Sequence changes in an antibody Fv against an antibiotic biosynthesis monooxygenase

The target is an antibiotic biosynthesis monooxygenase domain from Alphaproteobacteria, with the sequence: MAEPLKIVARIVAAPGVADRLEAEMKRLVKRTRKEPGCRQYDLHRGTEDPRLFVFVEDWETKAHWEDHMAGDAIRAFTERIGEDMIESGEILQLGQVA
The baseline at the outset is an antibody Fv with a heavy chain (HC) and a light chain (LC), each numbered sequentially from its first residue: VH: EVKLVESGGGLVQPGGSLRLACATSGFRLQNLHMSWVRQPPGKALEWLGFIAPFWGGGTTEYSASVKGRFTISRDNSQSSLYLQMNTLRAEDSATYYCARSLDMLSAALGYWGQGTLVTVSA VL: DIVMTQSPSSLAVSAGEKVTMNCKSSQSLLSPRSKDNLLAWYQQKPGQSPKLLIYWGDKRESGVPDRFTGSGSGTDFALTISSVQAEDLAVYYCKQDYSTQTFGGGTKLEIK

The two are predicted to dock like this:
Amino acid sequence: MAEPLKIVARIVAAPGVADRLEAEMKRLVKRTRKEPGCRQYDLHRGTEDPRLFVFVEDWETKAHWEDHMAGDAIRAFTERIGEDMIESGEILQLGQVA
Amino acid sequence: EVKLVESGGGLVQPGGSLRLACATSGFRLQNLHMSWVRQPPGKALEWLGFIAPFWGGGTTEYSASVKGRFTISRDNSQSSLYLQMNTLRAEDSATYYCARSLDMLSAALGYWGQGTLVTVSA
Amino acid sequence: DIVMTQSPSSLAVSAGEKVTMNCKSSQSLLSPRSKDNLLAWYQQKPGQSPKLLIYWGDKRESGVPDRFTGSGSGTDFALTISSVQAEDLAVYYCKQDYSTQTFGGGTKLEIK
């Protein structure tokens, strides 16, 4: 049986665009929560670094997450932000162990 | 303005090594697929490999023709892409291009450098 | 690796004529997840670096004239130039982005 997938995505906004990026990320959250297999999709903003954003996600299977990454919500988000709003980032694929 | 400038080409003997650099500007290097492509004089383009953006873990992939001999790396703080070429052969003689994906969605090669010539000759 | 076969290898036409060149892949380039055809077309004029014309099979890159049209799906793709101009003298390459990446052998277009 396919295992659930936990995702932690850490994104640092480029200087001067954090509020705009948050607005776009909120639109992404709203759309993503409706996608097949999405169990959790929560956006957080750093309390000490206001350019830091963290998505905490839970997907029924890895295949559902892969469909999301290739899906319309991500595509629309990416088109709206372009290549210049994200300074850096990483995506961690995790399995719960405790 | 997106700019890509290759350097490091030259004459090298068979069995030798060479390191090409691609200086980039106008974009954040880790946000796009970055590729190396070569073209022997008068011949077709050949894709050599890429390094993935951060959501792909910065992983590399290579064509079968260079896998194990060539290594792609990047230095995001210096906005530079590199191609380390080892165990060079005469058939590696070509103009080498660096190229950037069109955007964060498509891997199509939207931006290209001017190329740097590598000649492998005894 | 996915093999890309372009035809014809070369052709010559008069300005104003319609040209179609073909690209076949050894397997389907349709992504089951994104539903995009992962195929691009490039133009390389003499002495120049390649330039992207078409991506995802039929999407025209910004600044590319309307006379350039990409078509096809799966394994069979075509690039059509509806009314060839003198400045279209170039070699045209297709490239798949599905799994590792592979260029076709090119189609050389000459203007009589």
């Amino acid at each position: 049986m396919a295992e659930p997938l936990k995702i932690v995505a850490r994104i640092v906004a480029a200087p001067g665009v954090a509020d705009r990026l948050e607005a776009e990320m909120k639109r992404l959250v709203k759309r993503t929560r409706k996608e097949p297999g999405c169990r959790q999709y929560d956006l957080h903003r750093g309390t000490e670094d206001p350019r830091l954003f963290v998505f905490v996600e839970d997907w029924e299977t890895k295949a559902h997450w892969e469909d999301h990454m290739a899906g319309d919500a991500i595509r629309a988000f990416t088109e709206r932000i372009g290549e210049d709003m994200i300074e850096s980032g990483e995506i961690l694929q995790l399995g719960q162990v405790a | 303005e997106v700019k890509l400038v290759e350097s490091g080409g030259g004459l090298v003997q068979p069995g030798g090594s060479l390191r090409l650099a691609c200086a980039t500007s106008g974009f954040r290097l880790q946000n796009l697929h970055m590729s190396w492509v070569r073209q022997p004089p008068g011949k077709a383009l050949e894709w050599l490999g890429f390094i993935a953006p951060f959501w792909g873990g910065g992983t590399t992939e290579y064509s079968a023709s260079v896998k194990g001999r060539f290594t792609i790396s990047r230095d995001n703080s210096q906005s530079s892409l590199y191609l380390q070429m080892n165990t060079l052969r005469a058939e590696d003689s070509a103009t080498y291009y660096c190229a950037r994906s069109l955007d964060m969605l498509s891997a199509a090669l939207g931006y290209w450098g001017q190329g740097t010539l590598v000649t492998v000759s005894a | 690796d996915i093999v890309m076969t372009q035809s014809p290898s070369s052709l010559a036409v008069s300005a104003g004529e319609k040209v179609t060149m073909n690209c076949k892949s050894s397997q389907s380039l349709l992504s089951p997840r994104s539903k995009d055809n992962l195929l691009a077309w490039y133009q390389q004029k003499p002495g120049q670096s390649p330039k992207l014309l078409i991506y995802w099979g039929d999407k025209r890159e910004s600044g590319v004239p309307d006379r350039f049209t990409g078509s096809g799906s799966g394994t069979d793709f075509a690039l059509t130039i509806s009314s060839v101009q003198a400045e279209d003298l170039a070699v045209y390459y297709c490239k798949q982005d599905y799994s590792t990446q592979t260029f076709g052998g090119g189609t050389k277009l000459e203007i009589k």
All structures here are computed, and every effect on binding is a computational prediction, not a measurement.

The first mutant combines HC N31→V with LC R33→Y. In the baseline, the N31 side chain in CDR-H1 hydrogen-bonds to the backbone of target E83 and I86, while R33 in CDR-L1 forms salt bridges with target E66 and D67. The double mutation is expected to reduce affinity sharply, so the baseline stands. The model does not settle on a reliable placement for either new side chain. Valine cannot form a side-chain hydrogen bond and tyrosine lacks arginine's positive charge, which may explain the drop, though the two effects cannot be separated.

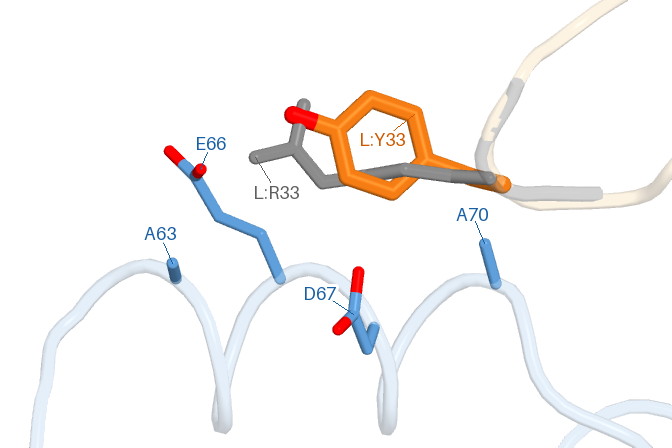
LC R33→Y near target residues A63, E66, D67 and A70, laid onto the earlier design's pose, with the old side chain in gray, the new one in orange and the target in blue. These views use one predicted model apiece and draw its polar contacts as dashes; the discussion ignores those that don't recur across predictions.

The next mutant carries HC L32→M, LC R33→Y and LC S34→L. L32 in CDR-H1 has only slight contact with target E83, and S34 in CDR-L1 is similarly marginal against A70; R33 holds the salt bridges to E66 and D67. Affinity is again expected to fall sharply, and the baseline is kept. No dependable contacts can be read for the new residues. The lost positive charge at LC 33 is a plausible contributor, but the other two mutations may also matter.

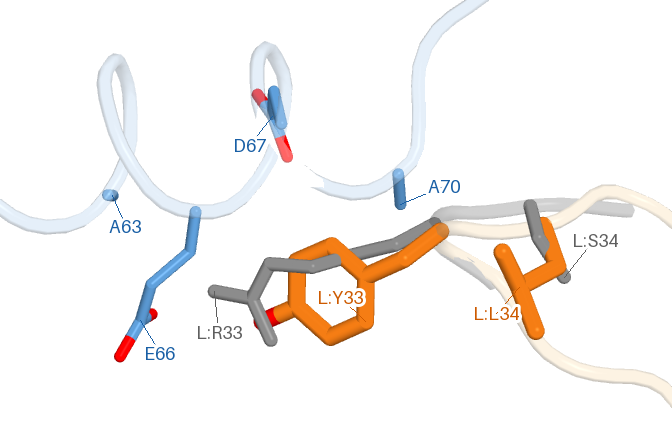
LC R33→Y and S34→L, laid onto the earlier design's pose, near target residues A63, E66, D67 and A70.

HC Q30→H, HC N31→Y and LC W56→Y are then combined. Q30 lies lightly against target E87 and S88, N31 supplies its hydrogen bonds to the E83 and I86 backbone, and W56 in CDR-L2 rests against R75. This mutant is expected to reduce affinity by a large margin and is not carried forward. The predicted pose is too uncertain to assign new contacts. Tyrosine is much bulkier than asparagine, so it may not fit the same site at position 31, but the contributions remain entangled.

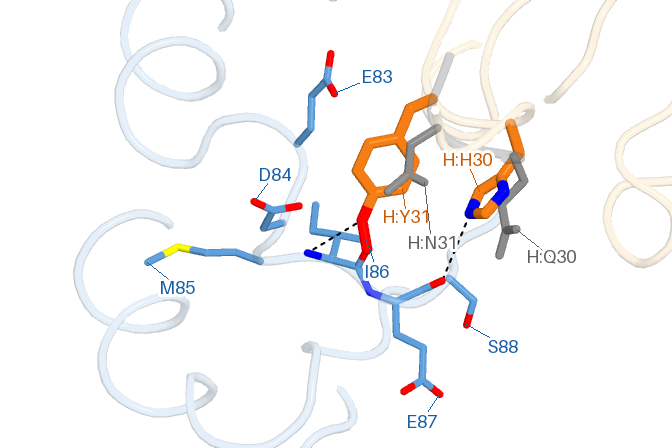
HC Q30→H and N31→Y near target residues E83, D84, M85, I86, E87 and S88.

Another mutant pairs HC F54→V with LC W56→D. F54 in CDR-H2 makes nonpolar contact with target I11, I86 and G89; W56 sits against R75. The pair is expected to reduce affinity strongly, leaving the baseline unchanged. Neither replacement is placed with confidence. Valine offers a smaller nonpolar surface than phenylalanine, a likely cost beside two isoleucines, although the loss of the LC tryptophan could contribute.

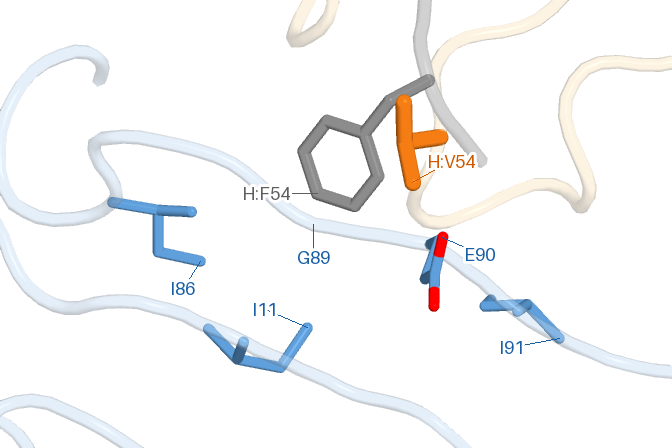
HC F54→V near target residues I11, I86, G89, E90 and I91.

In the next mutant, both mutations are in the heavy chain: N31→D and F54→R. They replace the residue that hydrogen-bonds to the E83 and I86 backbone and the one that covers I11, I86 and G89. A severe loss of affinity is expected, and the baseline remains. The new interface is unresolved in the model. Aspartate brings negative charge close to acidic E83, and arginine puts a charged group where a nonpolar ring was; either could be harmful.

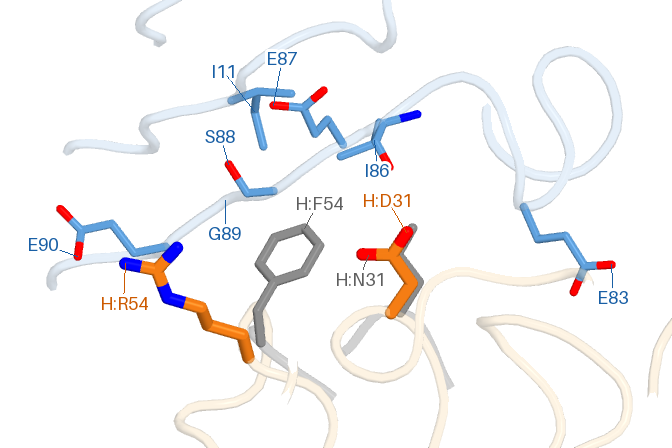
HC N31→D and F54→R, laid onto the earlier design's pose, near target residues I11, E83, I86, E87, S88, G89 and E90.

HC F54→N comes together with HC M104→L. F54 has the same contacts as before, and M104 in CDR-H3 lies against target T78 and E83. The mutant is expected to reduce affinity greatly, so neither mutation is retained. The contacts of N54 and L104 cannot be assigned reliably. Asparagine is polar and smaller than phenylalanine, which suits I11 and I86 poorly; what M104→L contributes is unknown.

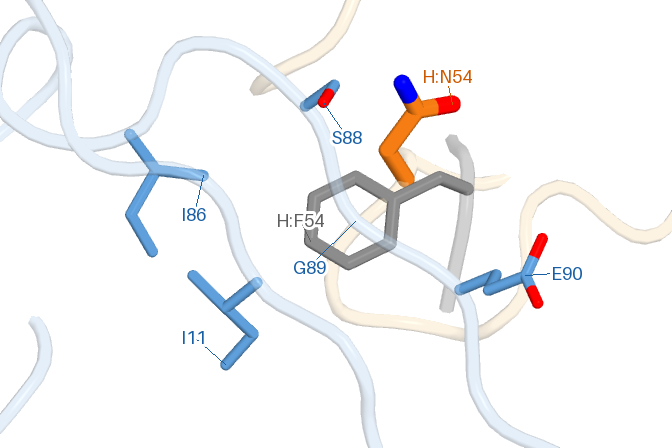
HC F54→N near target residues I11, I86, S88, G89 and E90.

A further triple mutant contains HC N31→G, LC R33→L and LC S34→T. It alters the hydrogen-bonding asparagine, the arginine paired with E66 and D67, and the serine lying at the edge of A70. Affinity is expected to drop sharply, and the baseline is retained. The model gives no trustworthy position for the three replacements. Glycine has no side chain to hydrogen-bond, and leucine has no charge to offer the two acids, so both may weaken the interface.

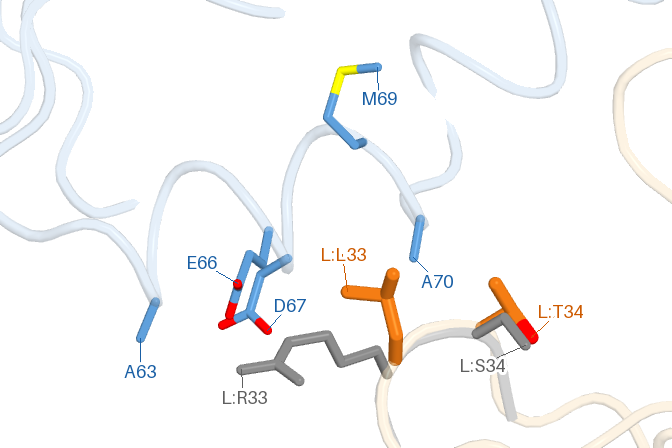
LC R33→L and S34→T, laid onto the earlier design's pose, near target residues A63, E66, D67, M69 and A70.

The following mutant joins HC G26→S to HC F54→W. G26, in CDR-H1, has no steady target contact, whereas F54 covers I11, I86 and G89. Together they are expected to enhance affinity, and this mutant becomes the baseline. W54 keeps all three contacts and extends to E90 and I91, while S26 still has no steady contact; LC R33 also gains contact with A70. The larger aromatic surface of tryptophan is the likeliest reason, though the mutations are not tested separately.

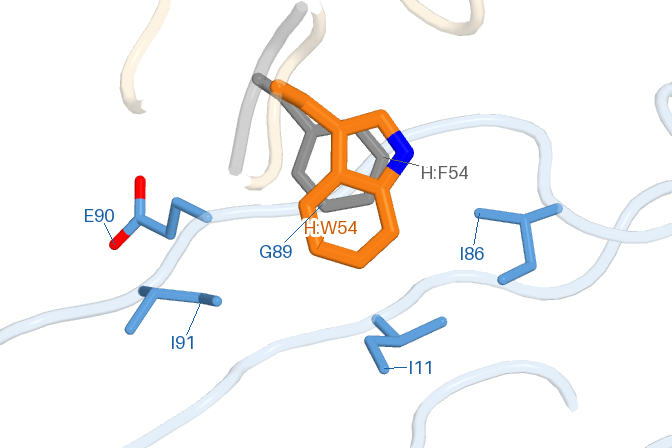
HC F54→W near target residues I11, I86, G89, E90 and I91.

From this baseline, HC R28→V, W54→Q and R100→H are introduced together. R28 hydrogen-bonds through its side chain to the D84 backbone and lies along E87; W54 covers the I11, I86, G89, E90 and I91 surface; R100 in CDR-H3 forms a salt bridge with E83. The triple mutation is expected to reduce affinity drastically, and the baseline holds. No reliable pose shows what replaces these contacts. The mutant gives up a large aromatic and two arginines facing an acidic region, so several losses may combine.

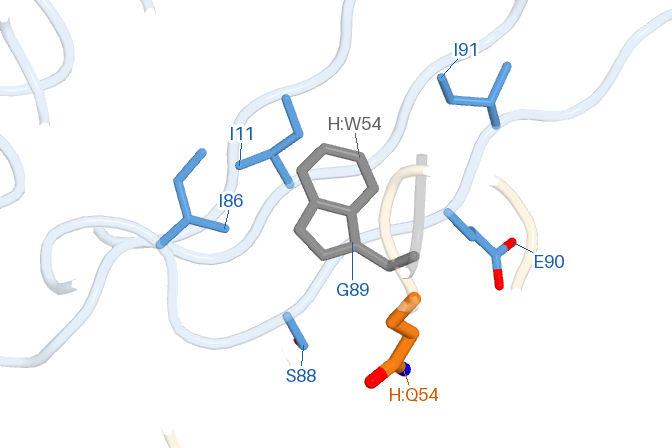
HC W54→Q, laid onto the earlier design's pose, near target residues I11, I86, S88, G89, E90 and I91.

HC W55→L is next, accompanied by LC D58→S. W55 in CDR-H2 now grazes target M69 and I91, and D58 in CDR-L2 has no steady contact. The mutant is expected to reduce affinity, though less severely than those whose pose is lost, and it is set aside. L55 makes firmer contact with M69 but no longer reaches I91, and S58 remains without contact. The contacts alone do not clearly explain the decline.

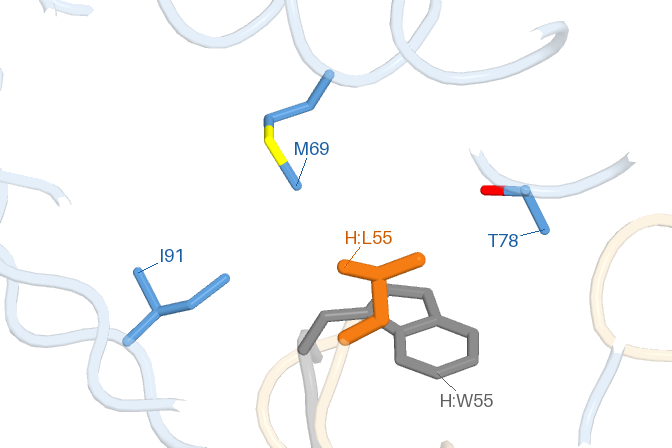
HC W55→L near target residues M69, T78 and I91.

HC W54→T and HC M104→Q are combined in another mutant. W54 spans the nonpolar patch around I11, I86 and I91, and M104 meets T78 and E83. Affinity is expected to fall steeply, so the baseline does not change. The model leaves both replacements without dependable contacts. Threonine is far smaller than tryptophan and cannot cover the same patch, a probable cause, but M104→Q may add to the loss.

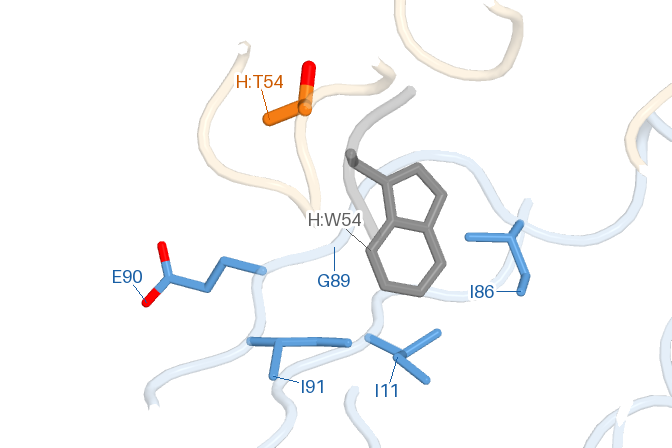
HC W54→T, laid onto the earlier design's pose, near target residues I11, I86, G89, E90 and I91.

HC R28→Y, HC W55→M and LC P32→S then appear together. R28 has its hydrogen bond to the D84 backbone and its contact with E87, W55 lies lightly against M69 and I91, and P32 in CDR-L1 has no steady contact. The combination is expected to enhance affinity and becomes the baseline. Y28 meets A14, D84, I86 and E87; M55 has slight contact with M69, I74 and I91; S32 touches nothing steadily. HC Q30 also gains contact with S88. Tyrosine's aromatic surface probably helps against this mixed polar and nonpolar area, but the credit is shared.

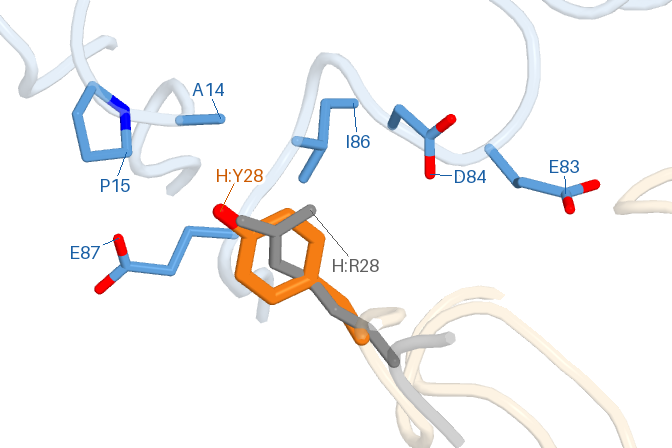
HC R28→Y near target residues A14, P15, E83, D84, I86 and E87.

The next mutant brings HC G56→Q, G57→L and D103→N. Neither glycine in CDR-H2 has steady target contact, and D103 in CDR-H3 only brushes E83. This set is expected to enhance affinity and is carried forward as the baseline. L57 now lies against W65 and I91, Q56 remains without steady contact, and N103 brushes E83 much as D103 did. New nonpolar contact by leucine is a reasonable explanation, although removing a negative charge near E83 could also help.

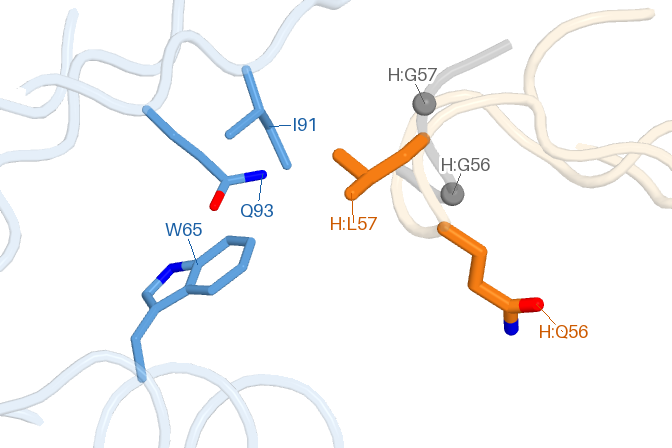
HC G56→Q and G57→L near target residues W65, I91 and Q93.

HC L32→I, HC L57→V and LC D36→E are tested as a set. L32 has marginal contact with E83, L57 covers W65 and I91, and D36 in CDR-L1 forms a salt bridge with R75. The mutant is expected to reduce affinity severely, and the baseline stays. V57 keeps only weak contact with W65, I91 and Q93, while E36 has no steady contact despite its negative charge. I32 is little changed, HC L105 loses R75, and HC M55 gains F77. The smaller valine and the missing salt bridge are both plausible causes.

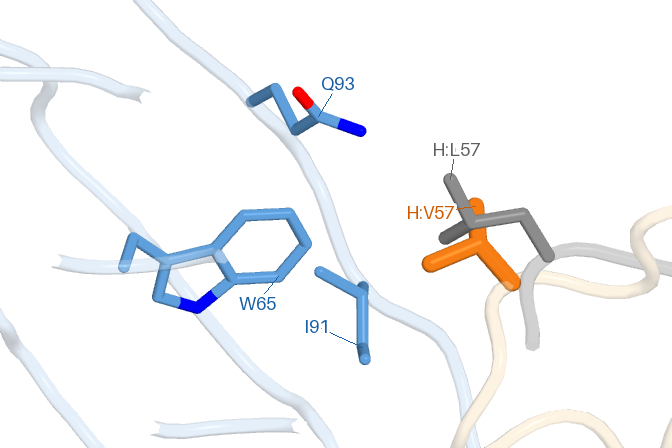
HC L57→V near target residues W65, I91 and Q93.

HC S26→R and N31→Q are joined by LC R33→Y. S26 now lies at the margin of D84, N31 hydrogen-bonds to the E83 and I86 backbone, and R33 forms a salt bridge with D67 while touching A70. Together they are expected to reduce affinity, and the baseline is kept. Q31 still touches E83 and I86 but without the hydrogen bonds, and R26 has no steady contact. Y33 hydrogen-bonds to the A70 and G71 backbone and touches A70 and R75, yet the D67 salt bridge is gone. HC L105 also loses R75 and T78, and LC D36 loses its salt bridge with R75. The new tyrosine contacts apparently do not offset these losses.

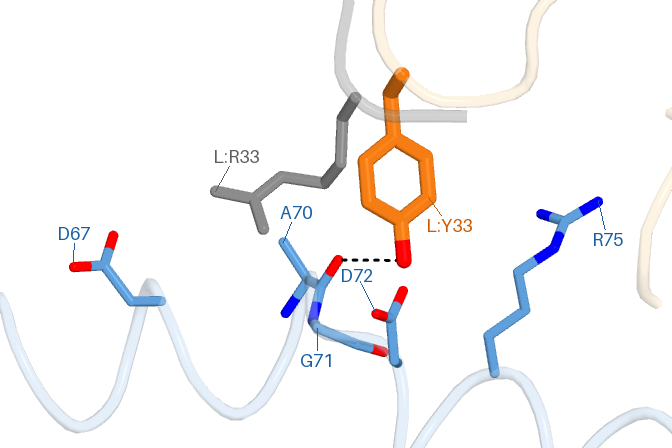
LC R33→Y near target residues D67, A70, G71, D72 and R75.

Another mutant contains HC Y28→D, LC S34→L and LC D36→E. Y28 covers A14, D84, I86 and E87, S34 lies at the fringe of R75, and D36 pairs with R75. A large loss of affinity is expected, leaving the baseline in place. The replacements have no reliable modelled contacts. Aspartate at HC 28 puts negative charge near D84 and E87, where repulsion is likely, but the LC mutations may share the blame.

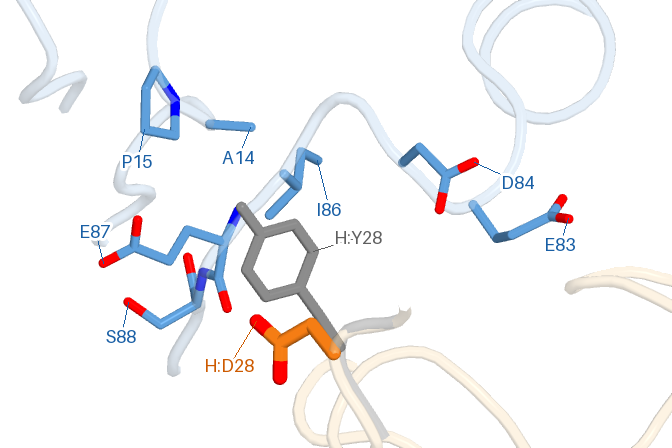
HC Y28→D, laid onto the earlier design's pose, near target residues A14, P15, E83, D84, I86, E87 and S88.

The last mutant combines HC M55→W, Q56→G and L105→I. M55 rests against I74, Q56 has no steady contact, and L105 in CDR-H3 touches R75, T78 and E79. The mutant is expected to reduce affinity, so the baseline is unchanged. W55 has only slight contact with M69 and I91, G56 touches nothing steadily, and I105 keeps T78 and E79 but loses R75. The weaker contacts at 55 and 105 fit the decline without showing which matters more.

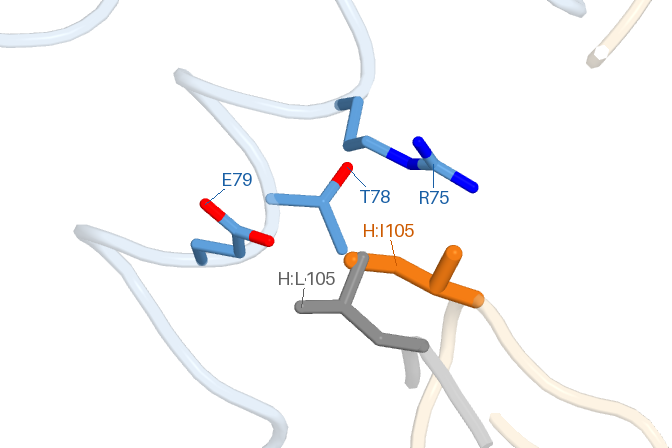
HC L105→I near target residues R75, T78 and E79.

The best design is therefore the baseline that combines HC G26→S, R28→Y, F54→W, W55→M, G56→Q, G57→L and D103→N with LC P32→S. It is expected to enhance affinity greatly relative to the starting Fv, and its modelled interface is confident: VH: EVKLVESGGGLVQPGGSLRLACATSSFYLQNLHMSWVRQPPGKALEWLGFIAPWMQLGTTEYSASVKGRFTISRDNSQSSLYLQMNTLRAEDSATYYCARSLNMLSAALGYWGQGTLVTVSA VL: DIVMTQSPSSLAVSAGEKVTMNCKSSQSLLSSRSKDNLLAWYQQKPGQSPKLLIYWGDKRESGVPDRFTGSGSGTDFALTISSVQAEDLAVYYCKQDYSTQTFGGGTKLEIK

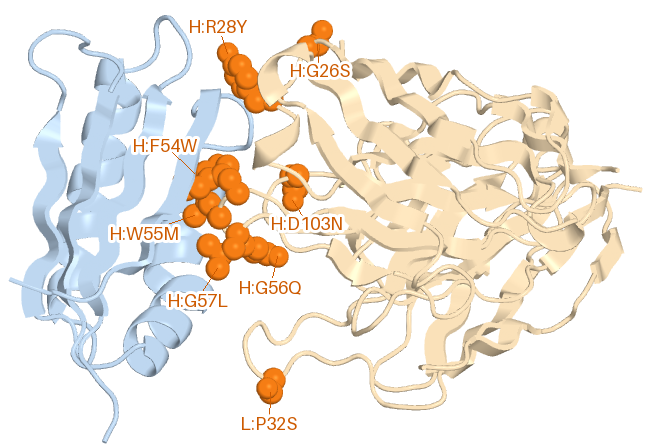
The whole final complex, with the target in pale blue, the binder in pale orange and the side chains that differ from the start as orange spheres.

The predictions favor a binder that covers the target's nonpolar patch with CDR-H2. HC 54 calls for a large aromatic: tryptophan reaches I11, I86, G89, E90 and I91, and every smaller or polar replacement tried there, as well as arginine, coincides with a large loss. Leucine at HC 57 adds contact with W65 and I91, where valine holds on only weakly. Methionine at HC 55 accompanies a gain, while leucine and tryptophan accompany losses, but its contacts are modest and the preference is less certain.

Around the acidic E83, D84 and E87, the predictions favor asparagine at HC 31, whose side chain hydrogen-bonds to the backbone; none of its five replacements is in a successful mutant. Tyrosine suits HC 28, and arginine at HC 100 supplies a salt bridge to E83. Added negative charge at HC 28 or 31 is best avoided. In CDR-H3, M104 and L105 are best left in place, since each replacement tried accompanies a loss.

On the light chain, the predictions favor a positive charge at position 33, facing D67, and aspartate at 36, facing R75; glutamate is not an equivalent substitute in the mutants seen here. Most of these mutations are tested in combination, so the lessons for HC 28, 31, 55, 100, 104 and 105 and for the light chain remain tentative. The case for a large aromatic at HC 54 is the most consistent.